Side-chain substitutions in a nanobody against shikimate kinase

The starting design is a 115-residue nanobody modelled against shikimate kinase from Flavobacteriia, where it sits mainly along the helix near the target's C-terminus. None of these binders has been made or tested, so structures and outcomes alike are computed.

Target sequence: MILVLIGYMASGKSTIGRILAKKLDYDFIDLDDFIEEKEKMAVSSVFKTKGEIYFRKIESQYLKEIISEKANIVLSLGGGTPCYNSNMDVILNANNVKSVYLKASIKTLIDRLKNEKSKRPLVAHIETDEVLTEFIGKHLFERGQYYNQASKVVSTDDKAETVIIDELLFELF

Starting design: QLQLVESGGGLVQAGGSMRLSCAASRNPFLSKVGWHRQAPGKQRELVAKIEDGKTDYADSVKGRFTISRDNTKNTVYLQMNSLKVEDTAVYYCAAIDKPERTTYWGQGTQVTVSS

In silico complex, binder last:
Amino acid sequence: MILVLIGYMASGKSTIGRILAKKLDYDFIDLDDFIEEKEKMAVSSVFKTKGEIYFRKIESQYLKEIISEKANIVLSLGGGTPCYNSNMDVILNANNVKSVYLKASIKTLIDRLKNEKSKRPLVAHIETDEVLTEFIGKHLFERGQYYNQASKVVSTDDKAETVIIDELLFELF
Amino acid sequence: QLQLVESGGGLVQAGGSMRLSCAASRNPFLSKVGWHRQAPGKQRELVAKIEDGKTDYADSVKGRFTISRDNTKNTVYLQMNSLKVEDTAVYYCAAIDKPERTTYWGQGTQVTVSS
Repeated sequence: MILVLIGYMASGKSTIGRILAKKLDYDFIDLDDFIEEKEKMAVSSVFKTKGEIYFRKIESQYLKEIISEKANIVLSLGGGTPCYNSNMDVILNANNVKSVYLKASIKTLIDRLKNEKSKRPLVAHIETDEVLTEFIGKHLFERGQYYNQASKVVSTDDKAETVIIDELLFELF
Repeated sequence: QLQLVESGGGLVQAGGSMRLSCAASRNPFLSKVGWHRQAPGKQRELVAKIEDGKTDYADSVKGRFTISRDNTKNTVYLQMNSLKVEDTAVYYCAAIDKPERTTYWGQGTQVTVSS
């Protein structure tokens, strides 16, 4: 069984994914970390030196590789991964995969992102909360059509991590 | 909007019995129903569930607790027997709405087991 976590940046996919994996005695894989290990460079360096078209190609290839070769894992995707190269179709059509959209409100995302902007290339240069809100709103509107295709949805707003894990286990099992 | 309302909680002596009820605003859209609990300082945990007529229980309550469902009343029950102080918790009803695949939660009801 592969449990795929989908969501916008700062939705908590890696944090929740690590806790969930530990609870299940599963391995945890972050797809961006897997790419970095395979390419032997940071994702930001892959974008800069080889370009976005190359990144999206290898992202799709590594996603398919993990799904075909791994078992008993929690897989956290980058925020863009579901939106490119029929990756959602690959996830939804795989019999050994269950997908969950970890959904956070725009307010929650903005609050988290204000404290993490320098770590997030897509928003690092946004100067004001107002511009950040507009960017996140538009960007999430565009990406949400892919996230909402997930088999399950779990809201993370105003929930302790233990409650989120309990809800995930109830929905998945 | 599915609404879940728990009732039946309160104070009970150790060794006693109590029945919790969870009224759902509608049925038959419930594909899975369950009871969860959170004791002070502990993580929320599944206590019992029903899915497709199959029941499942946490090891800590097996043989003591029984989950049941009355579809004519849109109500889910948790019968709790041989209660222990360790069963003291807020008990939450949960249900998955079949079309939405989303979990709805009740507000919770306090169960306090005194020695």

Numbering runs sequentially along each chain rather than by an antibody scheme. The binder's Lys32 (CDR1), His36 and Leu46 (framework), and Ala94, Ile96 and Thr103 (CDR3) gather around target Phe170. Framework residues Arg44 and Trp105 meet target Asp166 and Glu167 respectively, while Lys49 (CDR2) hydrogen-bonds to the backbone of target Phe173.

1. Relative to the starting design, is the F29I variant a tighter or a looser binder? Prediction: Much tighter. Neither phenylalanine nor isoleucine at this CDR1 position keeps steady contact with the target. Elsewhere, binder Arg44 gains a salt bridge to target Asp166, binder Trp105 packs against that aspartate, and binder Arg101 gains a hydrogen bond to the backbone of target Ser151. The binder's His36 and Leu46 lose their hydrogen bonds to Asp166. The smaller, branched side chain may act indirectly, by changing how the nanobody settles. The F29I variant becomes the working design.

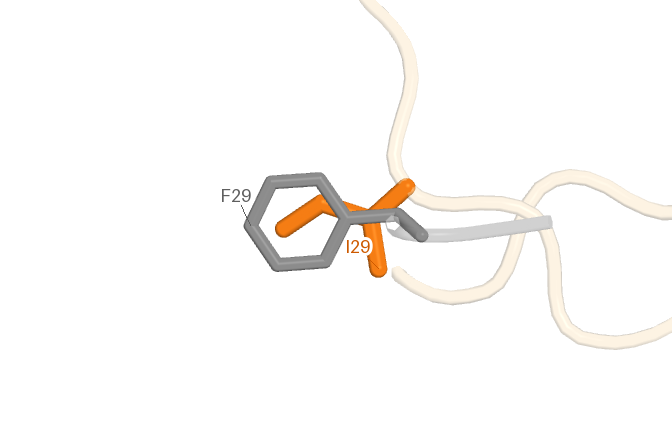
F29I is shown with the old side chain gray and the new one orange; target residues, blue in close-ups, are too distant to appear here. These views use one predicted model apiece and draw its polar contacts as dashes; the text follows the consensus of the predictions, so the two can differ.

2. Which tag fits the R101K variant: better, worse or tie? Prediction: Worse. In CDR3, Arg101 hydrogen-bonds to the backbones of target Asn148, Ala150 and Ser151 and rests against Val153. Lysine keeps the Asn148 and Ala150 bonds and adds a main-chain bond to Val153, but misses Ser151, and binder Arg44 loses its salt bridge. An amine probably cannot span the backbone oxygens as arginine's broad guanidinium group does. Arg101 stays.

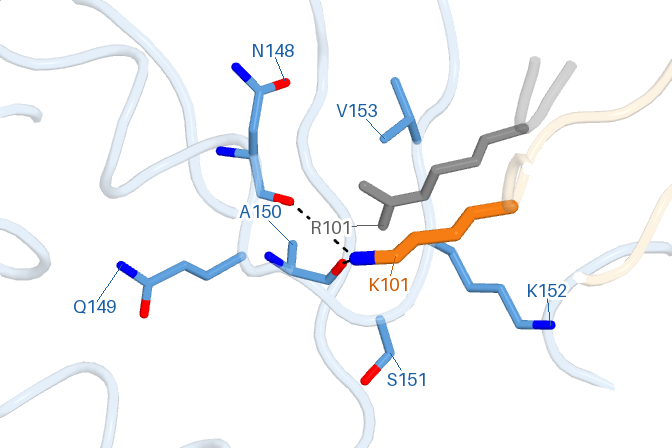
R101K is shown beside target residues Asn148 through Val153.

3. What is the impact of T103H on binding strength? Prediction: Binding strength decreases. Thr103 in CDR3 lies against target Glu167 and hydrogen-bonds to Glu171. Histidine touches both glutamates but lacks that bond, suggesting that a small hydroxyl-bearing side chain fits better. A new salt bridge from binder Glu51 to target Lys152 does not make up the difference, and threonine is kept.

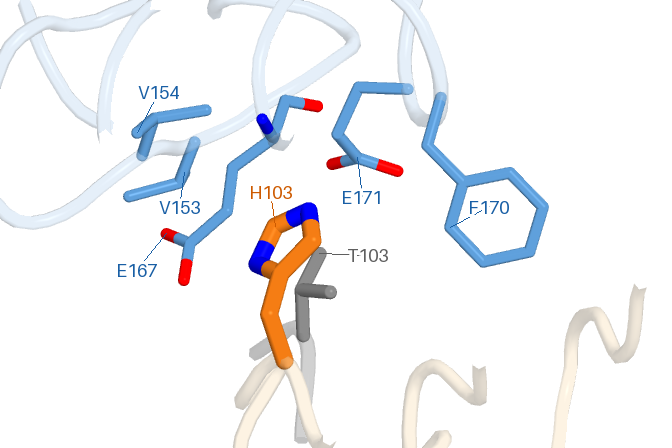
T103H is shown with target Val153, Val154, Glu167, Phe170 and Glu171.

4. Does I96A reduce how well the binder holds onto the target? Prediction: Yes, the hold is greatly reduced. Ile96 in CDR3 presses against target Phe170 and Glu171, whereas alanine makes no lasting contact. Trimming the side chain likely leaves a gap in the hydrophobic packing around the aromatic ring. The substitution is dropped.

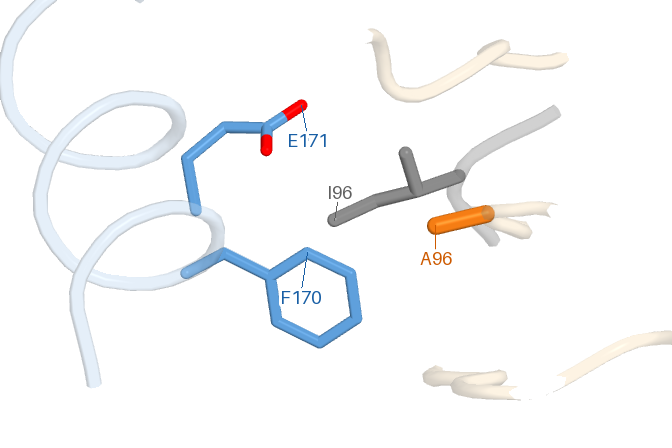
I96A is shown with target Phe170 and Glu171.

5. Is the interaction likely to be reinforced by V33M? Prediction: No, likely undermined. Valine and methionine at this CDR1 position both merely graze target Phe170, so direct contacts do not explain the result. The longer side chain may disturb its neighbours, since binder Leu46 comes away from Phe170 and binder Arg44 loses its salt bridge. Val33 remains.

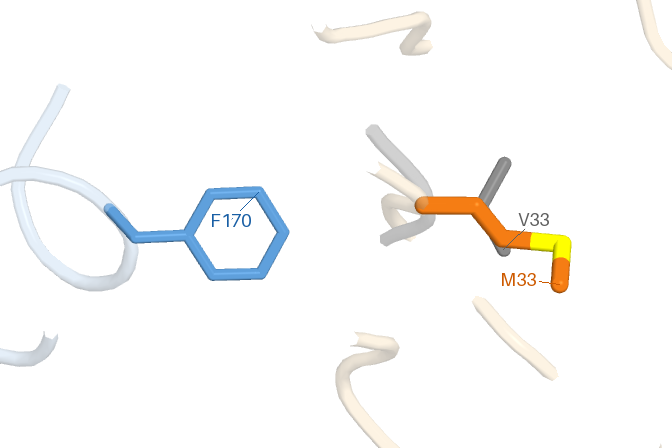
V33M is shown with target Phe170.

6. Would swapping the working design for the P28S variant improve our binder? Prediction: Yes, an improvement. Neither residue at this CDR1 position steadily touches the target, and no contact changes elsewhere account for the gain. Removing proline's backbone constraint might let the loop relax. P28S joins F29I in the working design.

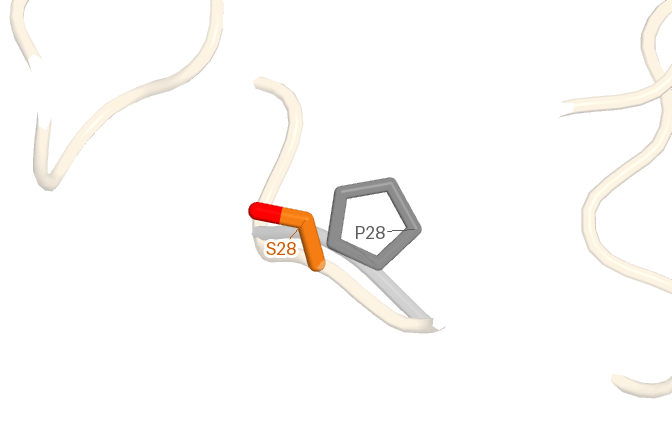
P28S is shown with no target residue near enough to draw.

7. Relative to the working design, is the R101E variant tighter or looser? Prediction: Much looser. The variant cannot be placed reliably on the target, so its contacts are unknown. Glutamate's side chain cannot donate the hydrogen bonds that arginine offers target Asn148, Ala150 and Ser151, and its negative charge probably suits their backbone oxygens poorly. Arginine is retained.

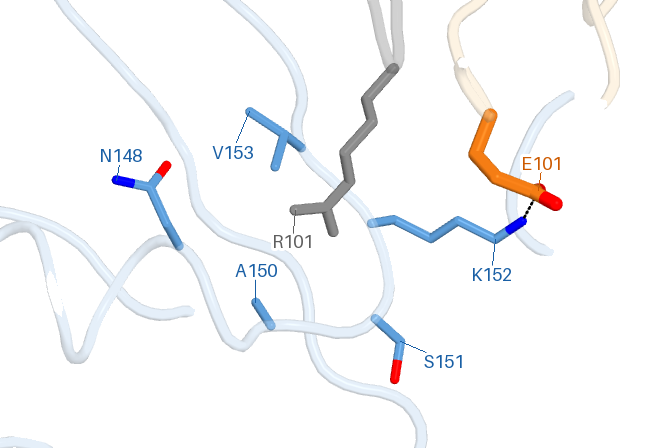
R101E is shown with target Asn148 and Ala150 through Val153.

8. Should the K32H variant be tagged better, worse or tie? Prediction: Worse, by a wide margin. Binder Lys32 both lies against target Phe170 and hydrogen-bonds to its backbone. With histidine, no dependable binding arrangement emerges. A shorter, mostly neutral ring presumably cannot do both jobs of a flexible chain tipped with an amine. Lys32 stays.

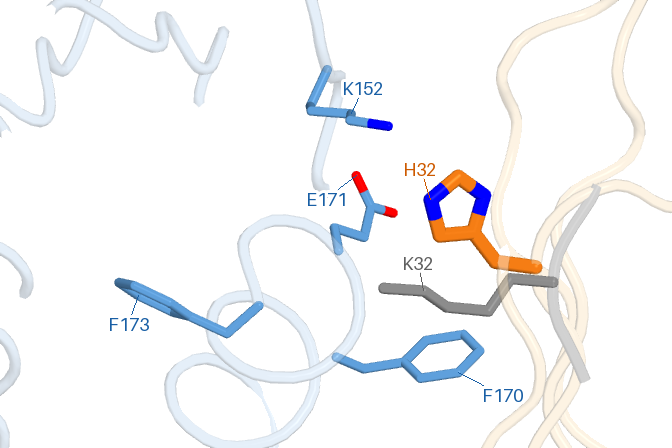
K32H is shown with target Lys152, Phe170, Glu171 and Phe173.

9. How does T103Y affect binding strength? Prediction: Binding strength decreases sharply. The modelled complex is too uncertain to show what replaces threonine's contacts with target Glu167 and Glu171. Taken with the histidine result, this suggests that bulky rings fit badly here, even one carrying a hydroxyl. The working design is unchanged.

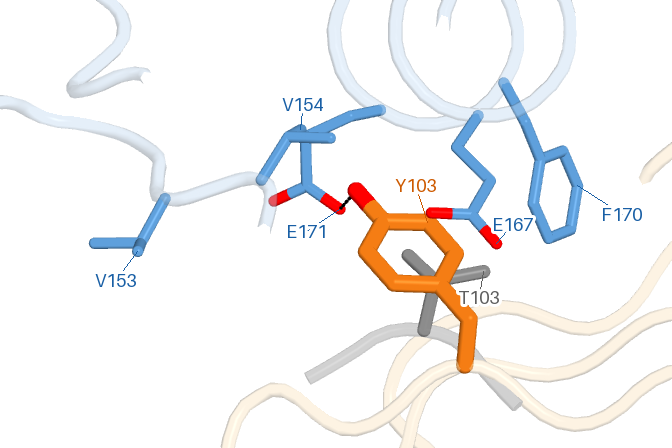
T103Y is shown with target Val153, Val154, Glu167, Phe170 and Glu171.

10. May I ask whether K49V reduces the binder's hold? Prediction: Yes, the hold is much reduced. Binder Lys49 hydrogen-bonds to the backbone of target Phe173, while valine loses that bond and only brushes target Phe170. Because Phe173 ends the chain, its terminal carboxylate may favor a long, positively charged partner. Lysine is kept.

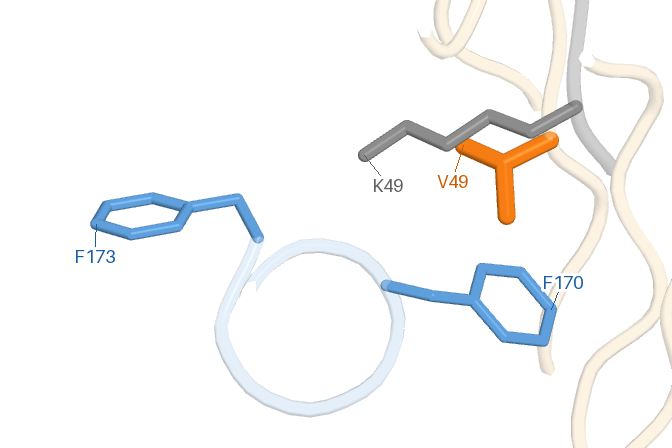
K49V is shown with target Phe170 and Phe173.

11. Is R101W likely to reinforce the interaction? Prediction: No, likely undermined severely. The variant has no trustworthy placement from which to read contacts. Tryptophan is large, but its rigid, uncharged ring probably cannot reproduce arginine's spread of hydrogen bonds to the target backbone. It is not carried forward.

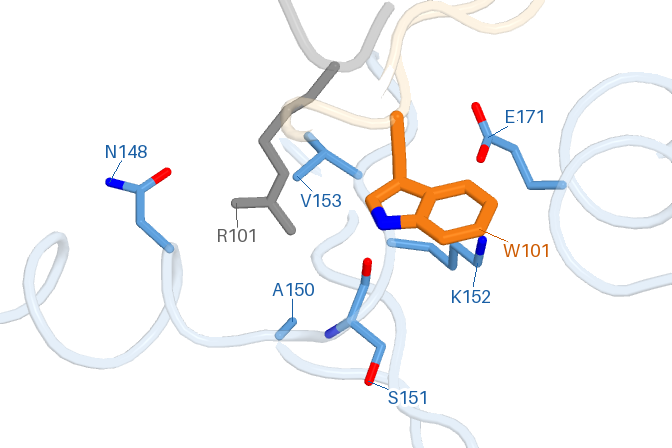
R101W is laid onto the earlier design's pose, with target Asn148, Ala150 through Val153, and Glu171.

12. Would adopting R101K, now alongside P28S, improve the working design? Prediction: No, a large setback. Lysine again bonds to the backbones of target Asn148 and Ala150 and makes a main-chain bond with Val153, but touches Ser151 without bonding to it. Binder Arg44 again loses its salt bridge, and new hydrogen bonds from binder His36, Thr102 and Thr103 do not compensate. Positive charge alone seems insufficient, so Arg101 stays.

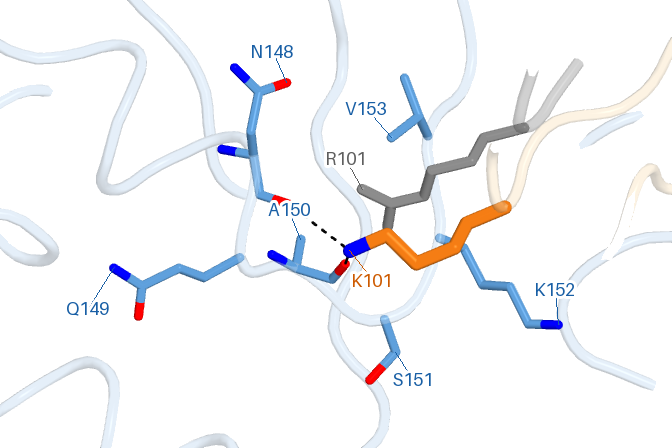
R101K is shown with target residues Asn148 through Val153.

13. Compared with the working design, does the K32Y variant bind more tightly or more loosely? Prediction: Far more loosely. Its position on the target is unresolved, as with histidine. Both rings give up lysine's flexibility and dependable charge, which may be what allow it to pack against target Phe170 while reaching the backbone. Lysine remains.

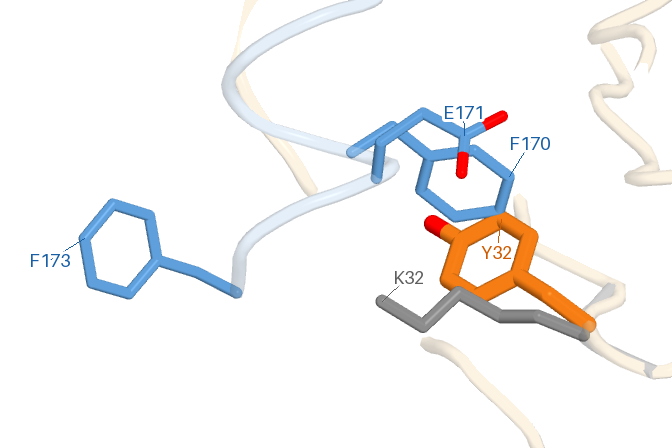
K32Y is laid onto the earlier design's pose, with target Phe170, Glu171 and Phe173.

14. Better, worse or tie: which describes K49Y? Prediction: Far worse. Tyrosine preserves the hydrogen bond to the backbone of target Phe173, and binder Lys32 gains one there too, so the contacts do not explain the drop. Valine and tyrosine both remove a positive charge near the target's C-terminus, a plausible shared cause. Lys49 is retained.

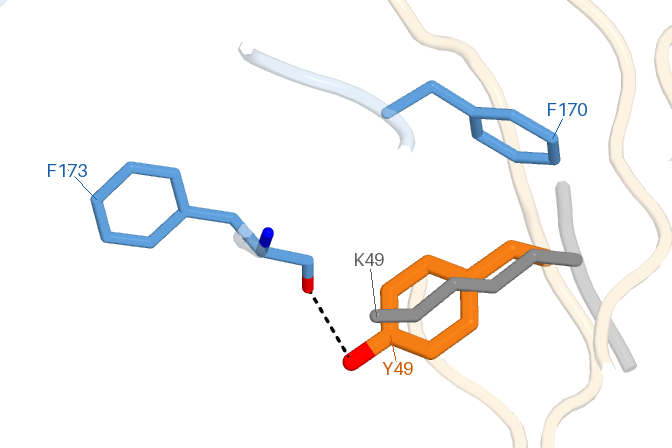
K49Y is shown with target Phe170 and Phe173.

15. What does I96V do to binding strength? Prediction: Binding strength decreases. Valine still meets target Phe170 and Glu171, but with one carbon fewer it probably fills the space less fully. That fits the larger loss with the still smaller alanine. Ile96 stays.

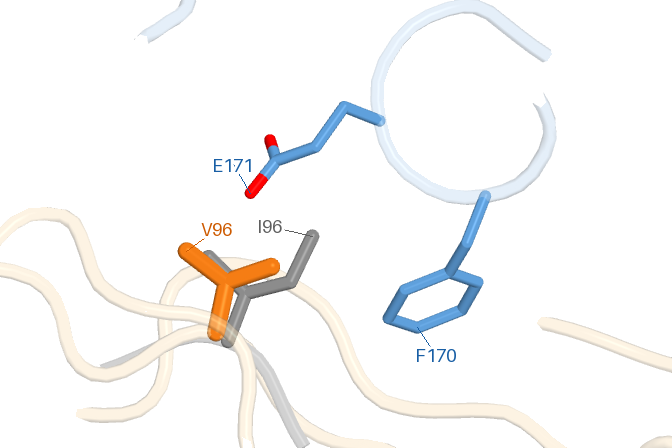
I96V is shown with target Phe170 and Glu171.

The best design overall carries F29I and P28S. It is predicted to bind far better than the starting design, and its modelled interface is moderately confident.

Final design: QLQLVESGGGLVQAGGSMRLSCAASRNSILSKVGWHRQAPGKQRELVAKIEDGKTDYADSVKGRFTISRDNTKNTVYLQMNSLKVEDTAVYYCAAIDKPERTTYWGQGTQVTVSS

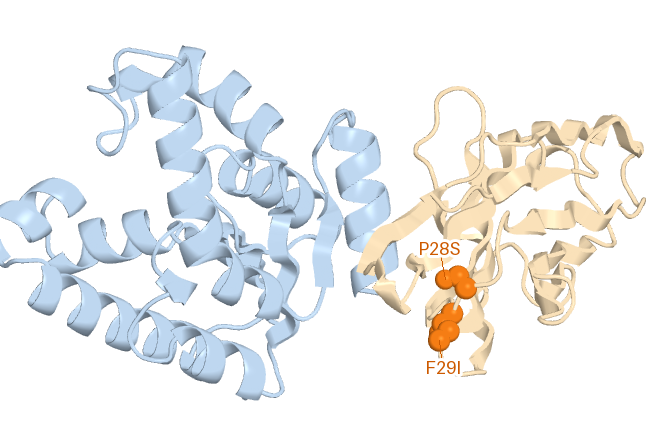
The whole final complex shows the target in pale blue and the binder in pale orange, with side chains that differ from the start as orange spheres.

Against this target, the predictions favor a binder that surrounds target Phe170 and anchors polar groups on either side. Binder His36, Leu46, Ala94 and Ile96 supply the packing, with position 96 preferring isoleucine's full hydrophobic bulk. The favored anchors are lysine at 32 for the backbone of target Phe170, lysine at 49 for the target's C-terminus, arginine at 101 for the backbone of target Asn148, Ala150 and Ser151, and a small threonine at 103 for target Glu171. Binder Arg44 and Trp105 engage the target's acidic Asp166 and Glu167, though no round varies them. Away from direct contact, the binder's CDR1 does better with Ser28 and Ile29. The predictions argue against shrinking position 96, placing rings at 32 or 103, putting methionine at 33, removing the charge at 49, or replacing Arg101, even with lysine.